Researcher: An arginine on a helix of the target, a DUF1090 family protein from Pseudomonas, stands out at this site. How does our two-helix minibinder meet it?

Target: MKRLLGCGLLVLAGALSFQASAADDDTCNANIQRLQDRVNSAGTTDPKVKELVTKDIESASAARDKGNVKECLAITDRVKSRLDKYNK

Starting binder: SIVIIILIIELIIKIKELINLIKELKKLKKKLKKAKKKGDSPEEILEIEDKIETKALVIRMTLREILINIILTIIAIQAHN

Backbone model:
């Protein structure tokens, strides 16, 4: 029983490492889409905010294209937090 | 044993990545200090601060991955025995 649980954990650890890389890429793409949709919505059409968020979305896309998915996730998370602050 | 070797190689790669990220963060903080002394526009200072925040988040993500990898490597070694 304990050895089966240990083997299961080892397989899960290996799968999580590979799957996290692929899932992070999908999450990066989803975050970019979500931020673009949020910016384009009538409720968030302050031109200054839209310009800043669009630049950040472009920076996140550029990081993704270079293969730096962690930077993409970091940029999109920062932008989301900033937007949440403004839209109390 | 292959799993353990893969985990160790991944750990080494992540530690190298962490060291590079810390070096880049130090460069950005130095750049921010210079920009504030020069009296650069608030928008330029905010851009550098945003880059610092982004890099800090990436460092935090990498640290979390390293800690998880260390824990999993210890578990893998114990399970192998």
């Amino acid at each position: 029983m304990k050895r089966l649980l240990g083997c299961g954990l080892l397989v899960l650890a290996g799968a999580l490492s590979f799957q996290a890389s692929a899932a992070d890429d999908d999450t990066c793409n989803a975050n970019i889409q979500r931020l673009q949709d949020r910016v384009n919505s009538a409720g968030t059409t302050d031109p200054k905010v839209k310009e800043l968020v669009t630049k950040d979305i472009e920076s996140a896309s550029a990081a993704r294209d270079k293969g730096n998915v962690k930077e993409c996730l970091a940029i999109t998370d920062r932008v989301k937090s900033r937007l949440d602050k403004y839209n109390k | 044993s292959i799993v353990i070797i893969i985990l160790i190689i991944e750990l080494i790669i992540k530690i190298k990545e962490l060291i590079n990220l810390i070096k880049e963060l130090k460069k950005l903080k130095k750049k921010l200090k210079k920009a504030k002394k020069k009296g650069d526009s608030p928008e330029e200072i905010l851009e550098i601060e945003d880059k610092i925040e982004t890099k800090a988040l990436v460092i935090r993500m990498t640290l979390r991955e390293i800690l998880i990898n260390i824990i999993l490597t210890i578990i893998a070694i114990q399970a192998h025995n």

Modeller: That is R78, approached by D50, E53 and T54 on the binder's second helix. Farther along, binder V58 and M61 lie against the target's K70 to A74 stretch. All structures and binding effects here are computed, not measured, and may be mistaken.

Researcher: What happens with T54D? Binder T54 rests on target A74 and I75 and hydrogen-bonds to R78.

Modeller: The variant is a far better predicted binder and becomes the incumbent. D54 keeps the packing and forms a salt bridge with R78, though binder M61 loses A74. Pairing a carboxylate with the arginine probably explains the gain.

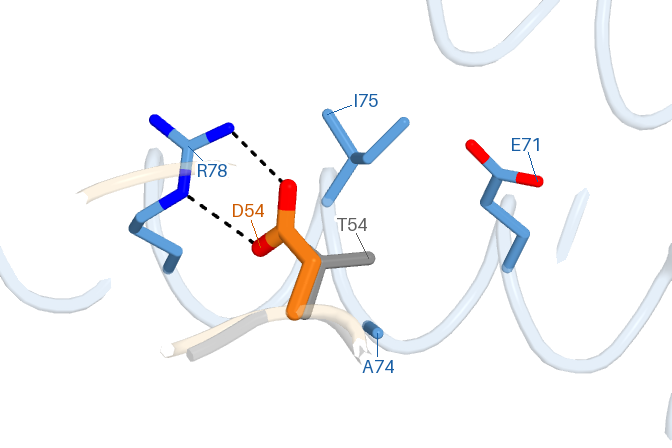
T54D beside target E71, A74, I75 and R78, with the old side chain gray, the new one orange and target residues blue. Throughout, dashed lines are the polar contacts of just the one model drawn; a bond that most other predictions lack is treated as absent in the text.

Researcher: And V58W+L72T+H80Y? Binder V58 sits against target K70 and E71, L72 touches target A13, and H80 has no stable partner.

Modeller: Together they are predicted to weaken binding greatly, and no reliable pose emerges. Tryptophan may be too bulky here, but the blame cannot be assigned to one swap.

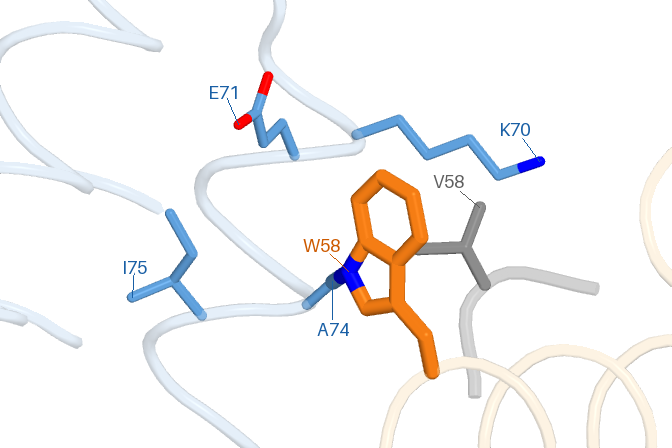
V58W with target K70, E71, A74 and I75.

Researcher: What about K55R? The binder's K55 makes no consistent contact with the target.

Modeller: It is a poorer predicted binder. The arginine finds no partner either, so the contacts don't explain the drop.

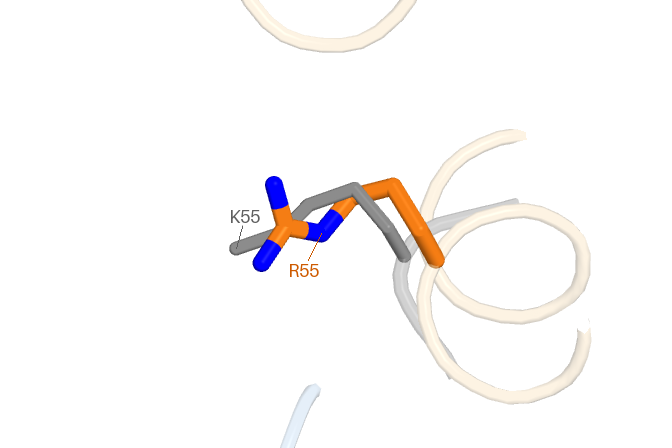
K55R, with no target residue near enough to show.

Researcher: Binder T62 only grazes target K70 in the incumbent. How does T62D fare?

Modeller: It is predicted to bind more weakly. D62 forms a salt bridge with K70, but binder E17 loses its own. The new acid may simply compete for a lysine that is already paired.

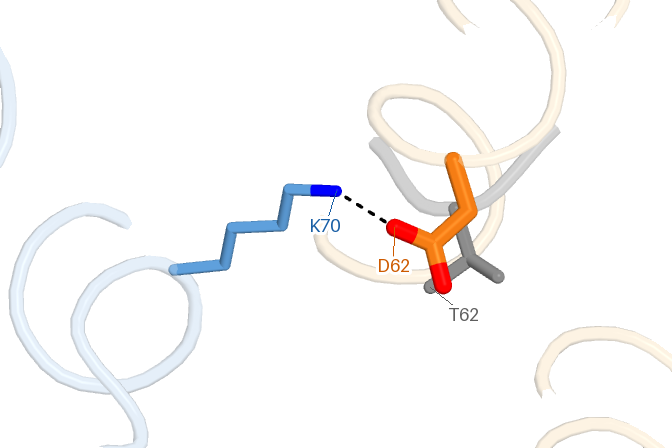
T62D with target K70.

Researcher: What does V58K do to the valine lying against target K70 and E71?

Modeller: That swap is predicted to weaken binding sharply, leaving no trustworthy pose. A long, positive side chain may fit poorly beside K70, even with E71 nearby. Both this and the tryptophan result are consistent with a spot suited to something compact and nonpolar.

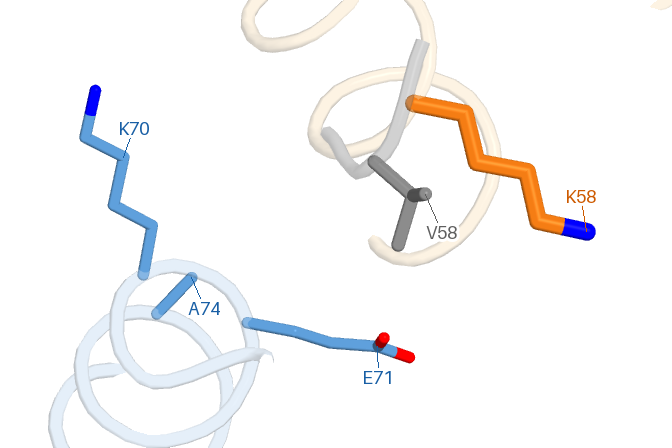
V58K with target K70, E71 and A74.

Researcher: And D50N? Binder D50 lies against target R78 and forms salt bridges with R78 and R82, with target D56 close by.

Modeller: This variant is predicted to bind more tightly and takes over as the incumbent. N50 stays against R78 and hydrogen-bonds to R82. The amide retains aspartate's shape without its charge, so relief of repulsion from D56 plausibly outweighs the lost salt bridges.

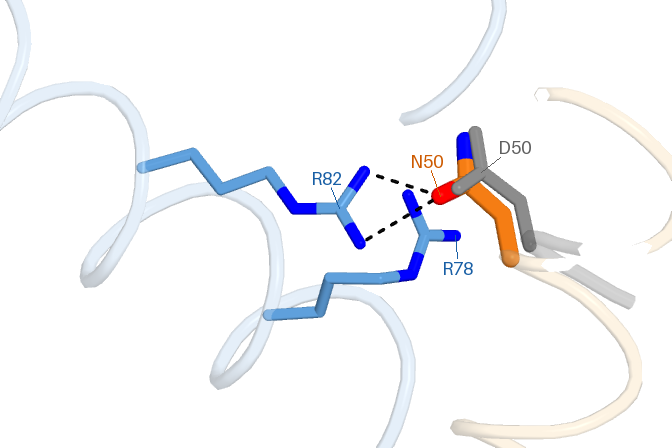
D50N with target R78 and R82.

Researcher: How about E17K+E43R+D54S? Those binder acids pair with target K70, K48 and R78 respectively, and D54 also touches A74 and I75.

Modeller: The result is a much poorer predicted binder with no dependable pose. Reversing or removing these charges probably spoils the match to the target's basic residues, though the individual effects are unresolved.

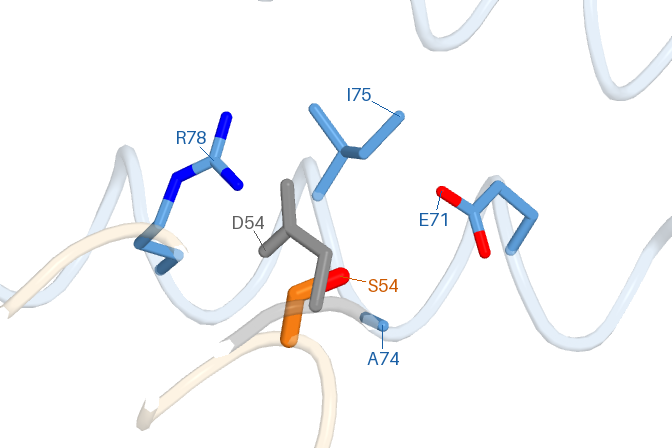
D54S with target E71, A74, I75 and R78.

Researcher: Binder M61 leans on target K70 and L73. What comes of M61D?

Modeller: It is predicted to bind far more weakly. D61 touches K70 without a salt bridge and no longer reaches L73. Binder A76 and A79 pick up target L10 and G6, apparently too little to offset losing methionine's long hydrophobic side chain.

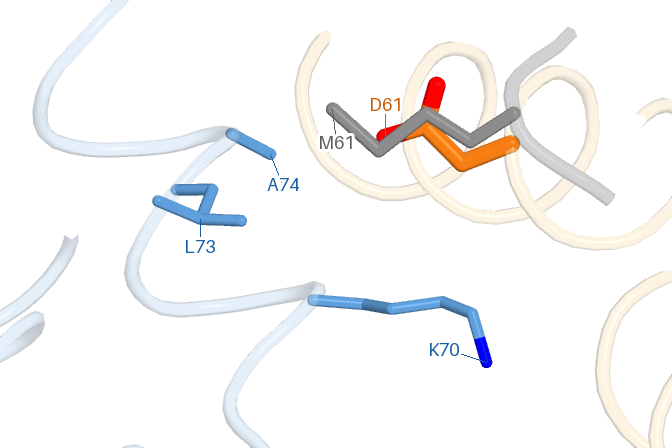
M61D with target K70, L73 and A74.

Researcher: And E53K? Binder E53 rests on target R78 and has a salt bridge to R82.

Modeller: The swap is predicted to weaken binding substantially. K53 holds no contact and the pose shifts, with binder V58 gaining target E71 and N50 losing its hydrogen bond to R82. The arginines likely repel the lysine.

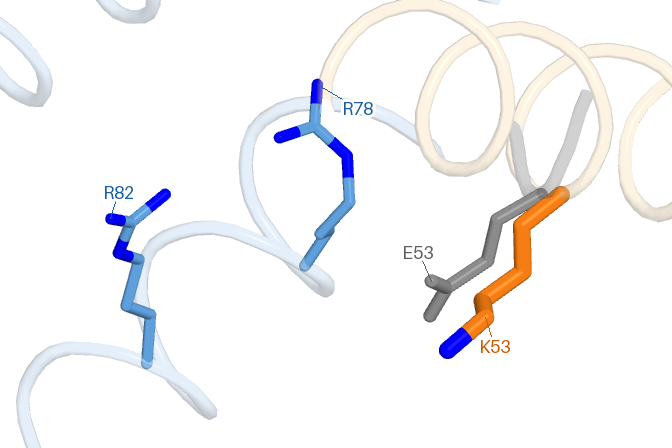
E53K with target R78 and R82.

Researcher: What does E43A do, given binder E43's salt bridge with target K48?

Modeller: Predicted binding is about the same, and the incumbent stays. Alanine makes no lasting contact, which suggests this bridge contributes little, as is common for charge pairs exposed to water.

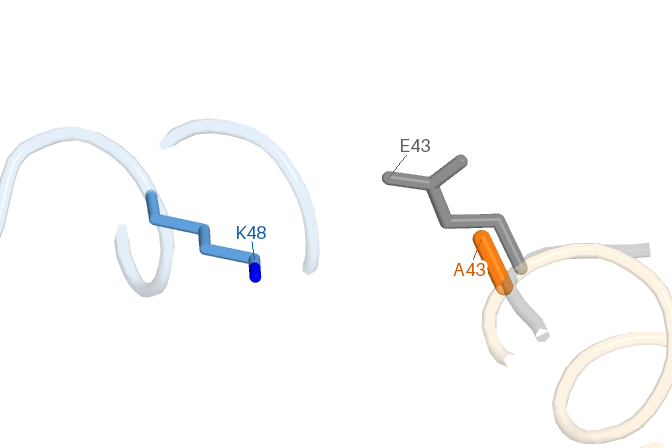
E43A with target K48.

Researcher: Consider E47Y+N50K+L57I. Binder E47 pairs with target K55, N50 contacts R78 and R82, and L57 sits on A74.

Modeller: That combination is a poorer predicted binder. Y47 has no partner, and I57 keeps A74 while binder D54 loses it. K50 bridges to target D56 but brings positive charge against R78. That repulsion or the lost K55 pairing could be responsible.

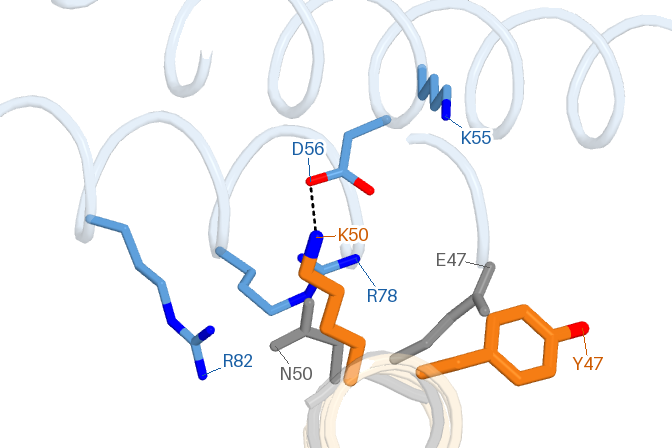
N50K and E47Y with target K55, D56, R78 and R82.

Researcher: What about N50F alone, replacing the amide that touches target R78 and hydrogen-bonds to R82?

Modeller: The variant is predicted to bind much more weakly. The ring lies against both arginines but cannot make that hydrogen bond. Being neutral seems insufficient here, with small size and polarity probably mattering too.

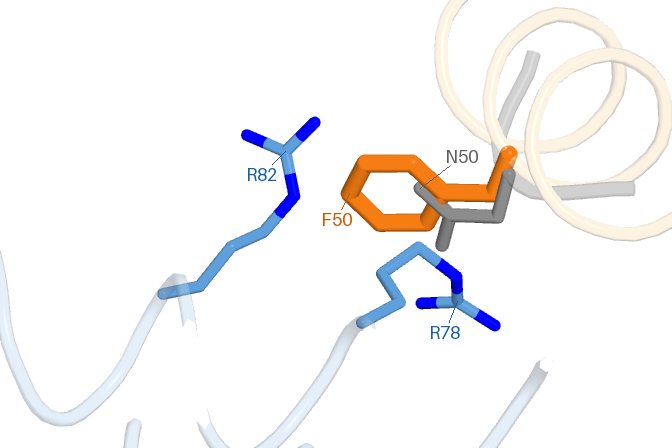
N50F with target R78 and R82.

Researcher: And L46I, where the binder's leucine just brushes target R82?

Modeller: Predicted binding is essentially unchanged. Isoleucine has no persistent contact, so that light touch appears dispensable.

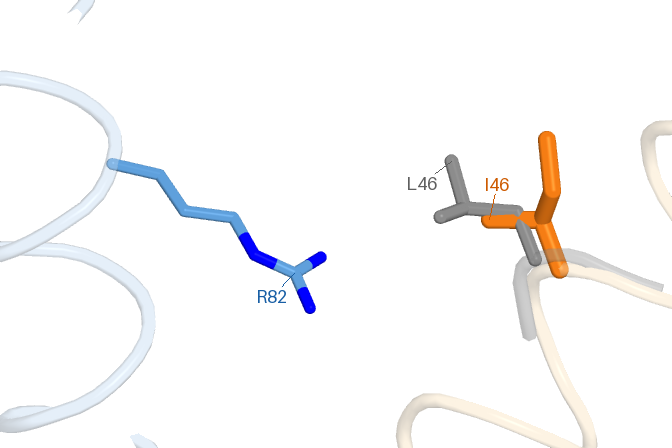
L46I with target R82.

Researcher: How does E43R+E47T+D54V do? These binder acids bridge to target K48, K55 and R78, with D54 also against A74 and I75.

Modeller: It is a far poorer predicted binder, and its placement is uncertain. None of the replacements can pair with a positive charge. Losing D54 is a plausible cause, given the T54D result, but this variant doesn't isolate it.

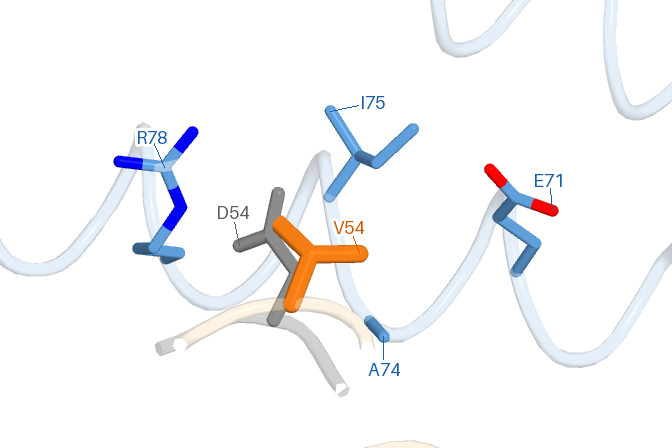
D54V with target E71, A74, I75 and R78.

Researcher: And D54E+L72I+A79E? Binder D54 contacts target A74, I75 and R78, while L72 and A79 have no regular partners in the incumbent.

Modeller: These swaps are predicted to weaken binding severely, with no credible pose. Glutamate preserves the charge but may be too long for position 54. The accompanying swaps could also be at fault.

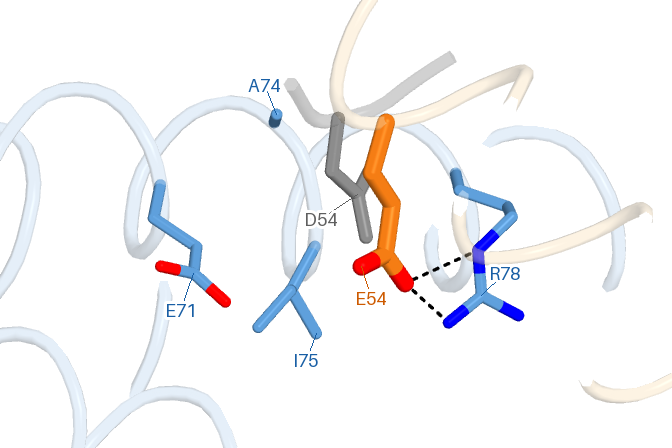
D54E with target E71, A74, I75 and R78.

Researcher: On the binder's first helix, E17 forms a salt bridge with target K70. What does E17Q change?

Modeller: Predicted binding stays about level, so the incumbent stands. Q17 loses the contact, but binder E65 also pairs with K70 and may be enough. This leaves the drop with T62D only partly explained.

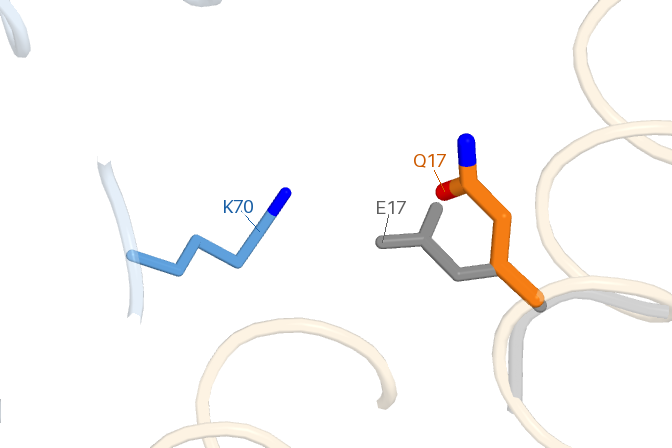
E17Q with target K70.

Researcher: What about I13A+L57K+I75A? Binder I13 has no settled contact, L57 rests on target A74, and I75 skims target L9.

Modeller: This variant is predicted to strengthen binding and becomes the incumbent. K57 still lies on A74 and adds a salt bridge to target D77, while neither alanine holds a contact. Binder D54 now also packs against R78, and V58 against E71. Lysine's hydrocarbon stem and charged tip seem well suited here, but the credit belongs to the swaps as a group.

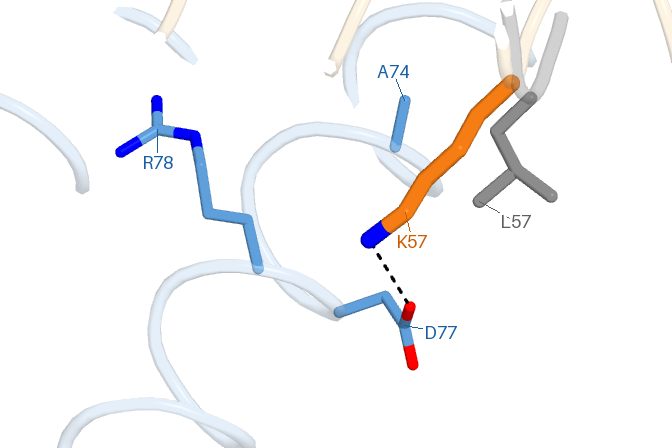
L57K with target A74, D77 and R78.

Researcher: Which design comes out best overall?

Modeller: That one, carrying I13A+D50N+T54D+L57K+I75A. It is a far better predicted binder than the start, with a confidently modelled interface.

Final binder: SIVIIILIIELIAKIKELINLIKELKKLKKKLKKAKKKGDSPEEILEIENKIEDKAKVIRMTLREILINIILTIAAIQAHN

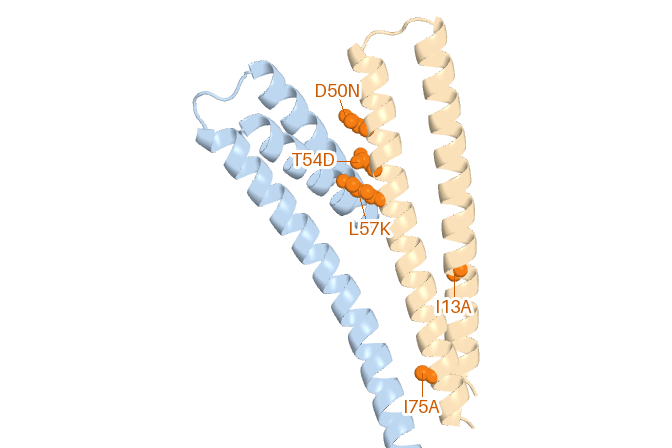
The final complex, with the target pale blue, the binder pale orange and side chains that differ from the start as orange spheres.

Researcher: So what does this target want from a binder?

Modeller: The predictions favor one helix face matched to the target's K70 to R82 stretch. Binder position 54 suits aspartate against R78, and 53 suits glutamate beside R82. Position 50 does best with a small, neutral hydrogen-bonder, probably because target D56 is near the arginines. Compact valine at 58 and methionine at 61 supply the packing around K70, L73 and A74. Lysine at 57 reaches D77, though its benefit is seen only in combination.

The binder's E43 and E17 bridges each look expendable, and those from E47 and E65 are not tested alone. The predictions argue against lysine at 53 or 58, an aromatic ring at 50, and aspartate at 61 or 62, even where it adds a salt bridge to the already paired K70.